User: The target is a SprT-like domain-containing protein from Nitrosopumilales, possibly just one domain of it, and the binder is a nanobody.

Target sequence: MNAQFIDRTIRKWKTRLFIKKPVFWTTDFKIWKQLGGIKIRFNSKQVWGSIHTPQNIVFINLKKNGTQEELEDTIIHELIHAKYPKLSEKKLKEKIVRITKIKYAD

Starting nanobody: DVQLVESGGGVVQPGGSLRLSCVASGYSFSSYSFGWYRQAPGKEREKVAHIDTSGDTEYADSAKGRFTISRDESKNTVYLQMNSLRPEDTAAYYCRARRALLREEYWGQGTLVTVSS

Structure prediction before any mutation:
Amino acid sequence: MNAQFIDRTIRKWKTRLFIKKPVFWTTDFKIWKQLGGIKIRFNSKQVWGSIHTPQNIVFINLKKNGTQEELEDTIIHELIHAKYPKLSEKKLKEKIVRITKIKYAD
Amino acid sequence: DVQLVESGGGVVQPGGSLRLSCVASGYSFSSYSFGWYRQAPGKEREKVAHIDTSGDTEYADSAKGRFTISRDESKNTVYLQMNSLRPEDTAAYYCRARRALLREEYWGQGTLVTVSS
């Protein structure tokens, strides 16, 4: 169920963001560490998802992302981190708004 | 920054009804998904209902058929209509606004629902 949706969503947004490097994903935190997620900085605001660069391995927390909308949004967020790894959090959010055309508070 | 204010809690007899409201102050109400959660004394907070940005809803098994979540864009308000209330529904009820795309999550301070005879 979730695996095919995650694969399609990653493929869609890799194309839209012109990300050419491979992107891998896991929903299991234990497997994430085994696949090379050597350092995950745990933070309550970061439990939704994480990406390990330079290997482009995405951890997706299914307990925090219970709907397909939330899953897609989290995937987009992590891919934009991969595309623009040096942006500040504020600048990253501005980039996300422009790319996704979501309304943002003035 | 979004602020959430819940209201509508109170004391009601088993079988009764209550309607909870969650007024969201701030910007871009339509870009948030919302949920109702509850926490009884000594228990973990649990999801009751969820409504996404497109209006699609989801319910916990304990709420299905009895509770209805809805959103009113014109009033920046989310509702939880609770029917056929039972003593086990007694809890503090919390509204949550979430915009996962921007890693934003906001909680209200809660409104108390007591179901007792």
């Amino acid at each position: 169920m979730n695996a095919q949706f995650i694969d399609r969503t990653i493929r869609k947004w890799k194309t839209r963001l012109f990300i050419k490097k491979p992107v891998f994903w896991t929903t299991d935190f234990k497997i994430w560490k085994q696949l090379g997620g050597i350092k995950i900085r745990f933070n309550s605001k970061q439990v939704w998802g994480s990406i390990h660069t330079p290997q482009n391995i995405v951890f997706i927390n299914l307990k925090k992302n219970g709907t397909q909308e939330e899953l897609e949004d989290t995937i987009i967020h992590e891919l934009i981190h991969a595309k623009y790894p040096k942006l500040s959090e504020k600048k990253l959010k501005e980039k996300i708004v422009r790319i996704t055309k979501i309304k943002y508070a003035d | 920054d979004v602020q959430l204010v819940e209201s509508g809690g109170g004391v009601v007899q088993p079988g009764g009804s209550l309607r909870l409201s969650c007024v969201a102050s701030g910007y871009s109400f339509s870009s948030y998904s919302f949920g109702w959660y509850r926490q009884a004394p000594g228990k973990e907070r649990e999801k009751v209902a969820h409504i996404d940005t497109s209006g699609d809803t989801e319910y916990a098994d304990s709420a299905k058929g009895r509770f209805t979540i809805s959103r009113d864009e014109s009033k920046n308000t989310v509702y939880l209509q609770m029917n056929s209330l039972r003593p086990e529904d007694t809890a503090a009820y919390y509204c949550r606004a979430r915009r996962a795309l921007l890693r934003e999550e906001y909680w209200g301070q809660g409104t108390l629902v007591t179901v007792s005879s």

What is the site like?

Advisor: With each chain numbered sequentially, the target offers an acidic helical stretch carrying E69, E70, D73, H77 and E78, flanked by W48 and K64. Nearby are a hydrophobic patch around I76 and I96 and a tail ending in Y104, A105 and D106. All structures and binding outcomes here are computed, with no affinity measurements behind them. Each round is compared with the parent sequence, the best design up to that point.

User: The first round makes S54H and A100H. Binder S54 grazes target E69, and binder A100 rests against target W48 and E70. Is the predicted effect on affinity positive, negative, or null?

Advisor: Strongly negative. No reliable pose emerges. Histidine may be too bulky for the alanine's space, though either mutation could be responsible.

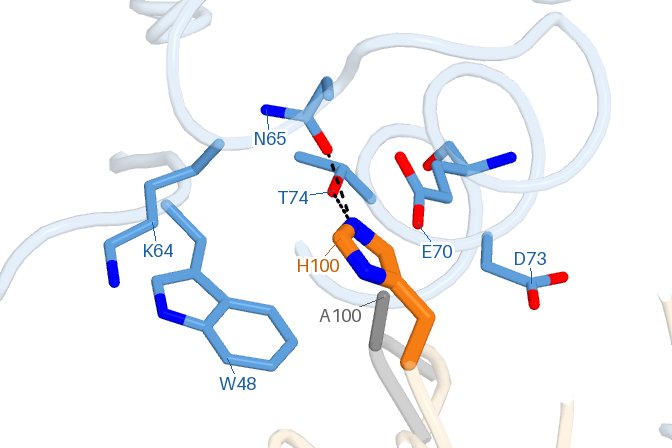
A100H near target W48, E70 and D73, with the old side chain gray, the new one orange and target residues blue. Each close-up shows one of several predicted models, with close polar atoms joined by dashes; a bond that most other predictions lack is treated as absent in the text.

User: Next come Y27L and L102N. Binder Y27 touches target A105, while binder L102 lies against target K93, I96 and Y104. Which way does predicted affinity move?

Advisor: Sharply downward, with no trustworthy placement. Asparagine probably suits that greasy surface poorly, but losing the tyrosine may also matter.

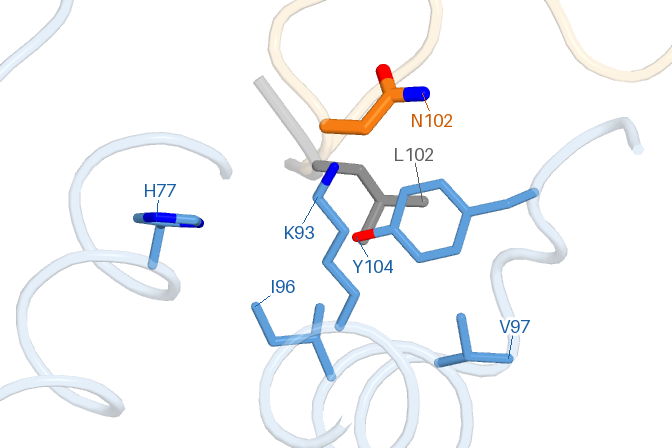
L102N with target K93, I96 and Y104.

User: S33T and L102D replace that same leucine and a binder serine that skims target E69 and E70. What happens to the modelled bound state?

Advisor: It is destabilised, and the pose is uncertain. Placing a charge against target I96 is plausibly costly, even with target K93 nearby, although S33T is not tested separately.

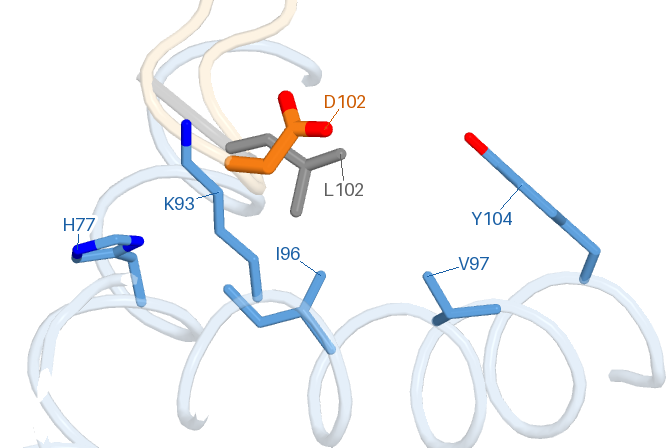
L102D with target K93, I96 and Y104.

User: Now S54V and L101N. Binder S54 hardly reaches target E69. Binder L101 nestles among target D73, I76, I96, T100 and I102, and its backbone hydrogen-bonds to target H77. What is the predicted effect?

Advisor: Strongly negative, without a dependable pose. Since the serine contributes little contact, the likelier cause is a polar amide in the hydrophobic pocket.

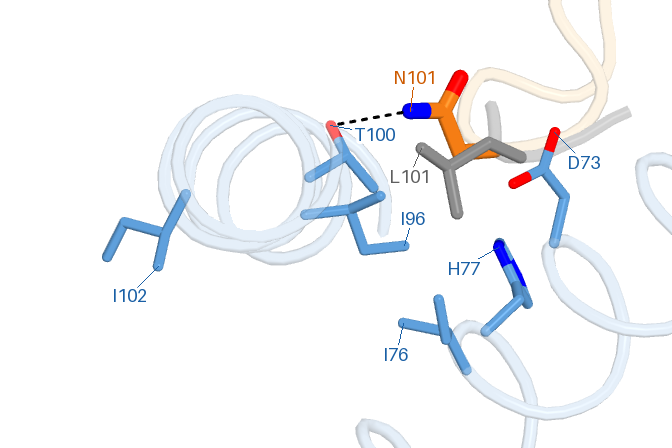
L101N among target D73, I76, H77 and I96.

User: What about S33R with R98K? Binder S33 brushes target E69 and E70. Binder R98 lies against target W48 and K64, hydrogen-bonds to the K64 backbone and forms a salt bridge with target E70. Where does computed affinity go?

Advisor: Downward, and the placement is unclear. Lysine keeps the charge but lacks arginine's flat, multi-donor tip, which may matter here. The new arginine could also crowd the interface.

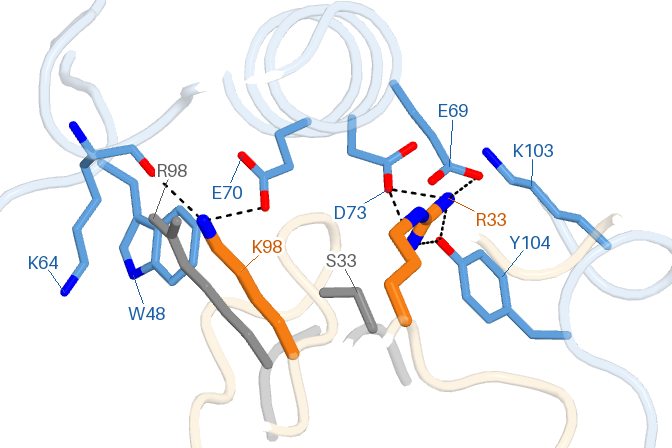
R98K and S33R near target W48, K64, E69 and E70.

User: S31I and R98E change that arginine again, plus a binder serine at the edge of target I102 and K103. How does the modelled complex respond?

Advisor: It is greatly destabilised, with no convincing pose. Glutamate would face target E70, probably turning attraction into repulsion.

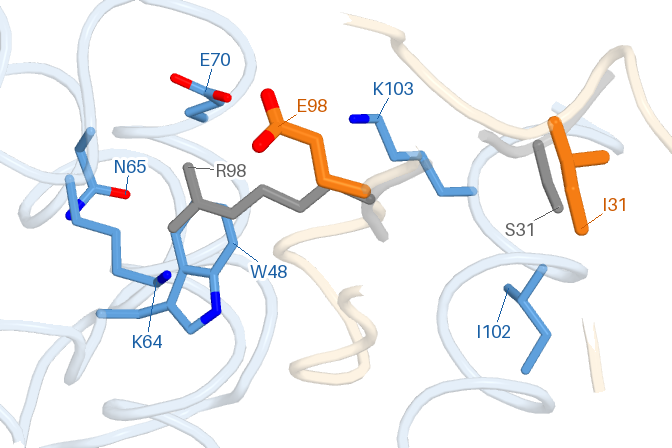
R98E and S31I near target W48, K64, E70 and I102.

User: Then S31N and T53S. Binder S31 only grazes the target's tail, while binder T53 packs against target E69 and hydrogen-bonds to it through backbone and side chain. Is the predicted effect positive, negative, or null?

Advisor: Negative. Binder N31 finds no stable contact, and binder S53 merely brushes target E69. Serine retains the hydroxyl, so threonine's methyl group may help hold the hydrogen bonds in place.

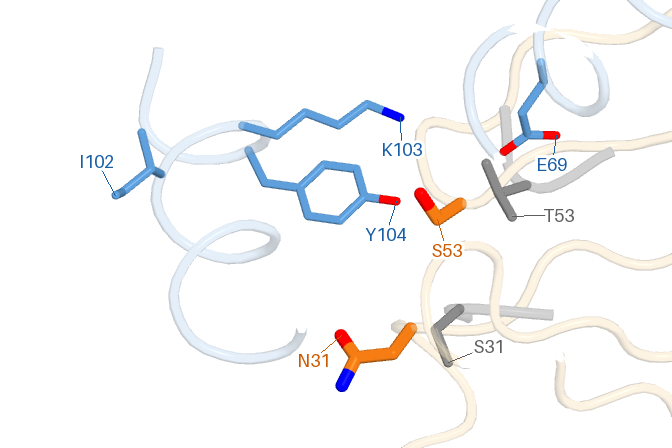
T53S and S31N with target E69, I102 and K103.

User: S28F and T53N replace the same threonine and a binder serine that skims target K103, Y104 and A105. Which direction does predicted affinity take?

Advisor: Steeply downward, with no reliable pose. Asparagine may not reproduce threonine's fit against target E69, though the added phenylalanine is another suspect.

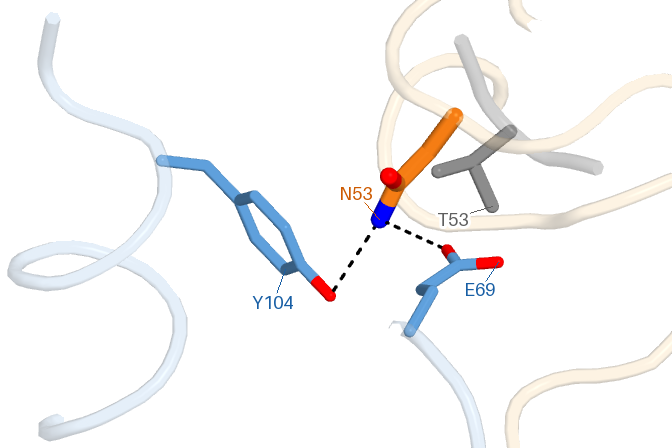
T53N with target E69 and Y104.

User: R96Q and R98F alter both binder arginines that form salt bridges with target E70. How would you characterise the impact on the modelled bound state?

Advisor: It is heavily destabilised, and no pose is credible. Both partners for target E70 become neutral, and any packing of phenylalanine against target W48 apparently cannot compensate.

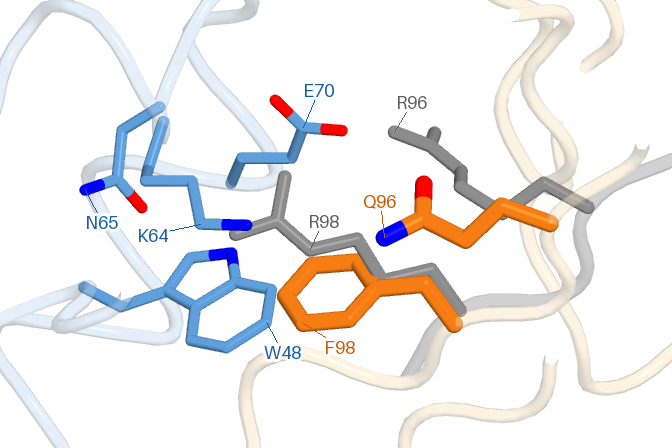
R98F and R96Q near target W48, K64 and E70.

User: Next are S31R and R103K. Binder S31 brushes the target's tail. Binder R103 lies against target W48 and H77, hydrogen-bonds to H77 and the G49 backbone, and pairs with target E78. What is the predicted effect on affinity?

Advisor: Positive, so this becomes the parent sequence. Binder R31 packs against target Y104. Binder K103 gives up the H77 hydrogen bond but keeps the other contacts and reaches target K45. Binder R98 gains a hydrogen bond to target N65, while binder A100 loses its packing against target W48. The longer reach at position 31 may help, but the credit cannot be divided.

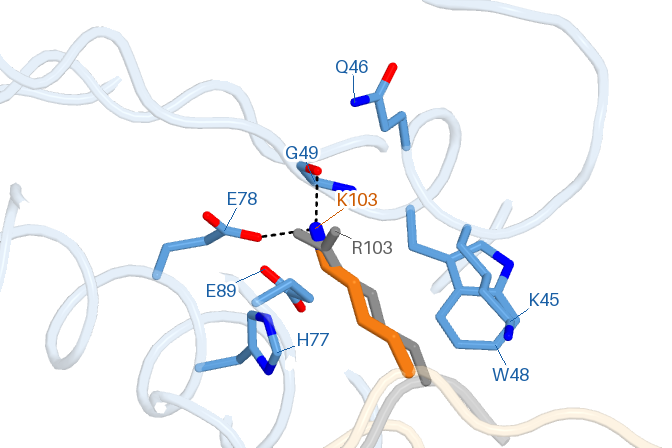
R103K with target K45, W48, G49, H77 and E78.

User: Now L101H and L102I. Binder L101 fills the pocket around target I76 and I96, and binder L102 touches target I96. Which way does computed affinity move?

Advisor: Far downward, with no dependable pose. Isoleucine is the milder substitution, so I suspect the polar histidine ring in the pocket.

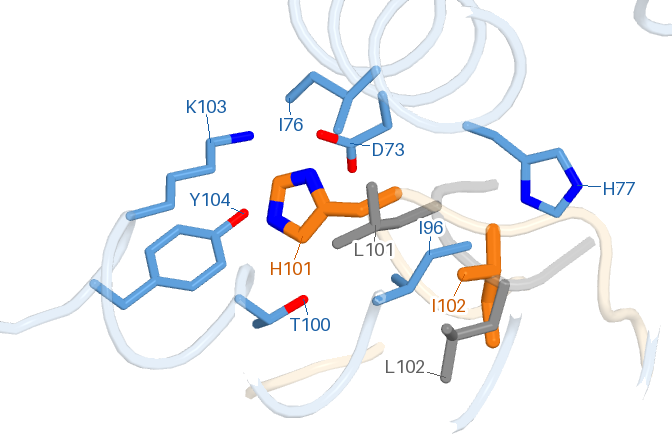
L101H and L102I, laid onto the parent's pose, near target I76, H77 and I96.

User: Consider D52A and L101I. Binder D52 sits against the like-charged target E69, and binder L101 contacts target D73, I76, H77, I96 and T100. What happens to the modelled bound state?

Advisor: It is destabilised. Binder A52 barely reaches target E69, and binder A100 now packs against target E70. Binder I101 keeps the pocket contacts except target T100. That loss may outweigh the relief of charge repulsion.

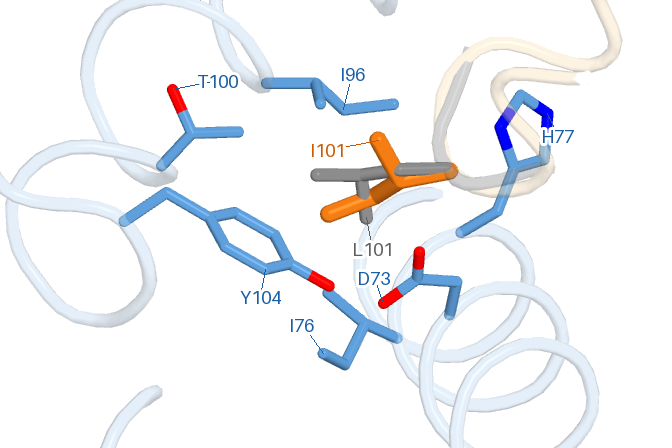
L101I among target D73, I76, I96 and T100.

User: Then E58Q and L102V. Binder E58 grazes target G66 and T67, and binder L102 rests on target I96. Is the predicted effect positive, negative, or null?

Advisor: Positive, and both join the parent sequence. Binder Q58 hydrogen-bonds to the target's G66 backbone, and binder V102 packs against target K93 and I96. Binder E104 gains packing and a salt bridge with target K93, while binder L101 leaves target T100. Shedding a negative charge near an acidic surface may help, as may a smaller residue letting CDR3 resettle.

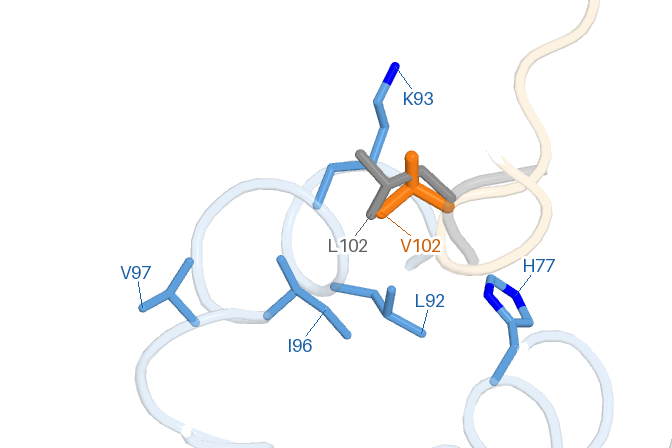
L102V with target L92, K93 and I96.

User: D52A and L101I return on this parent. Binder D52 still faces target E69, and binder L101 contacts target D73, I76, H77 and I96. Where does predicted affinity go?

Advisor: Upward, so both are carried forward. Binder A52 only brushes target E69, and binder I101 keeps all the leucine's contacts. With the target T100 contact already gone, isoleucine perhaps costs nothing, letting the reduced repulsion show. The same pair can evidently fare differently on different parents.

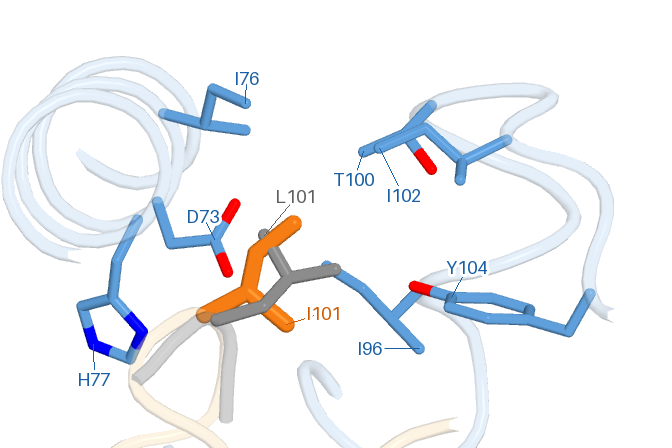
L101I among target D73, I76, H77 and I96.

User: Next, S30G and R98K. Binder S30 touches target A105 and hydrogen-bonds to its backbone. Binder R98 packs against target W48 and E70, pairs with E70, and hydrogen-bonds to target N65 and the K64 backbone. How does the modelled complex respond?

Advisor: It is destabilised. Binder G30 only skims the tail, and binder K98 loses the bond to target N65 while keeping the rest. Binder A100 gains packing against target E70. The missing hydrogen bonds probably explain the decline.

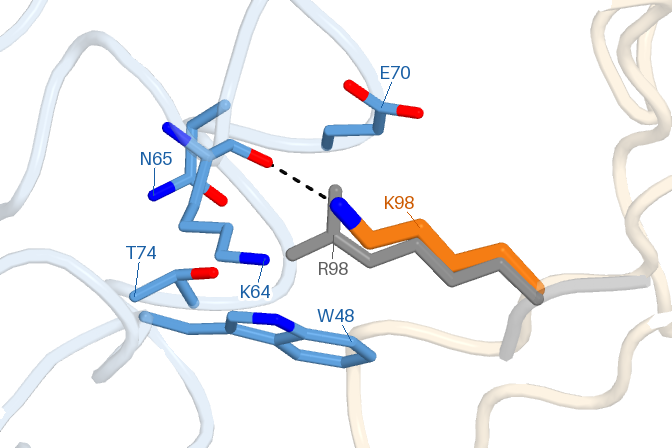
R98K with target W48, K64, N65 and E70.

User: S33L and R98G replace that arginine and the binder serine grazing target E69 and E70. What is the predicted effect?

Advisor: Negative. Binder L33 packs against target T67 and E70, but binder G98 holds no steady contact. Binder S30 and Q58 lose their hydrogen bonds. Binder E105 trades target W48 for a salt bridge with target K64, and binder A100 settles against target W48 and E70. These gains seemingly cannot replace the arginine's network.

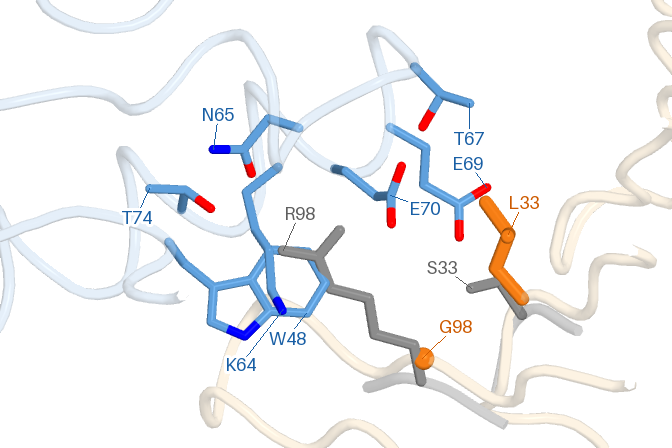
R98G and S33L near target W48, K64, T67 and E70.

User: Now R31H and A100F. Binder R31 lies against target Y104 and pairs with target D106. Binder A100 lightly touches target W48, E70, D73 and T74. Which way does computed affinity move?

Advisor: Sharply downward, with no reliable pose. As with histidine earlier, a ring at binder position 100 may not fit, though the salt bridge to target D106 is probably lost too.

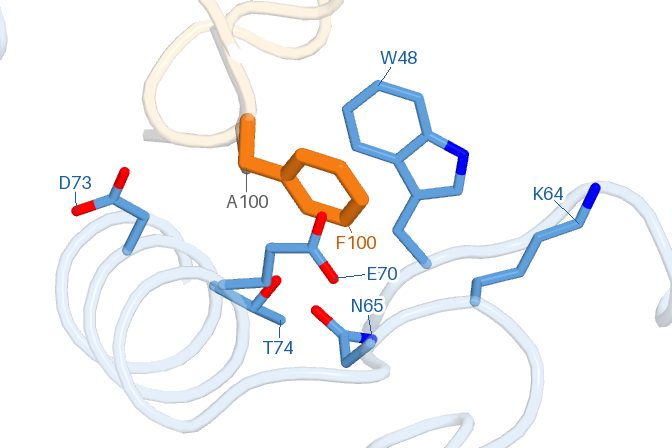
A100F near target W48, E70, D73 and T74.

User: R98K comes with I101S. Binder R98 engages target W48, K64, N65 and E70, and binder I101 occupies the pocket by target I76 and I96. What is the impact on the modelled bound state?

Advisor: It is greatly destabilised, and the placement is uncertain. R98K retained a pose alongside S30G, so the likelier cause is a small, polar serine leaving the pocket unfilled.

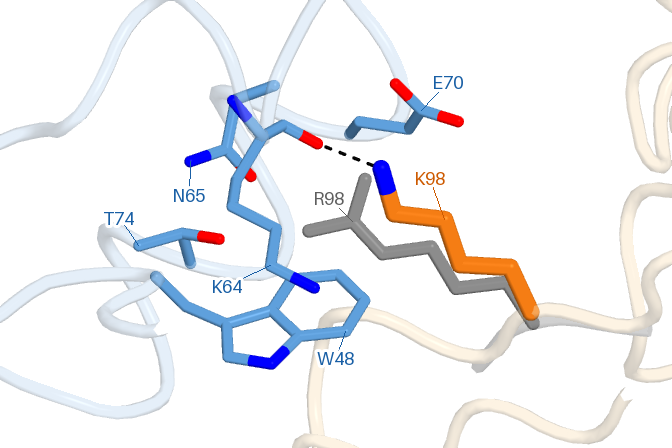
R98K with target W48, K64, N65 and E70.

User: Then A52L and K103G. Binder A52 grazes target E69. Binder K103 packs against target W48 and H77, hydrogen-bonds to the G49 backbone and pairs with target E78. Is the predicted effect positive, negative, or null?

Advisor: Strongly negative, with no credible pose. Glycine removes the side chain behind those contacts and may loosen the loop, while leucine could crowd target E69.

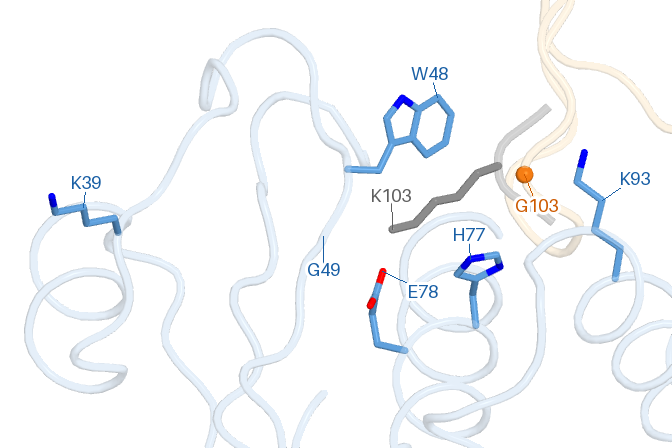
K103G near target W48, G49, H77 and E78.

User: Which design is best overall, and what does this target want?

Advisor: The best carries S31R, D52A, E58Q, L101I, L102V and R103K. It is predicted to bind far better than the start, with a confidently modelled interface.

Final nanobody: DVQLVESGGGVVQPGGSLRLSCVASGYSFSRYSFGWYRQAPGKEREKVAHIATSGDTQYADSAKGRFTISRDESKNTVYLQMNSLRPEDTAAYYCRARRAIVKEEYWGQGTLVTVSS

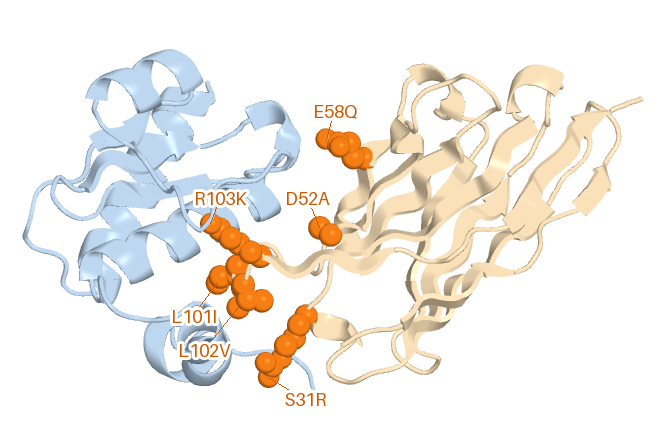
The whole final complex, with the target pale blue, the binder pale orange and side chains that differ from the start as orange spheres.

Mutations always come in pairs here, so individual preferences are inferences. The predictions favor a CDR3 combining positive charge with aliphatic packing. Binder positions 96 and 98 suit arginine, facing target E70, and position 103 suits lysine or arginine, reaching target E78. Binder position 101 wants leucine or isoleucine against target I76 and I96, with valine or leucine beside it at 102 and a small residue at 100. Binder E104 adds a salt bridge to target K93.

Around this core, the predictions favor binder T53 on target E69, a small neutral residue at binder position 52, binder Q58 by target G66, and binder S30 and R31 along the target's tail. They argue against polar residues at binder positions 101 and 102, rings at 100, replacing R98 or T53, and stripping the side chain from 103.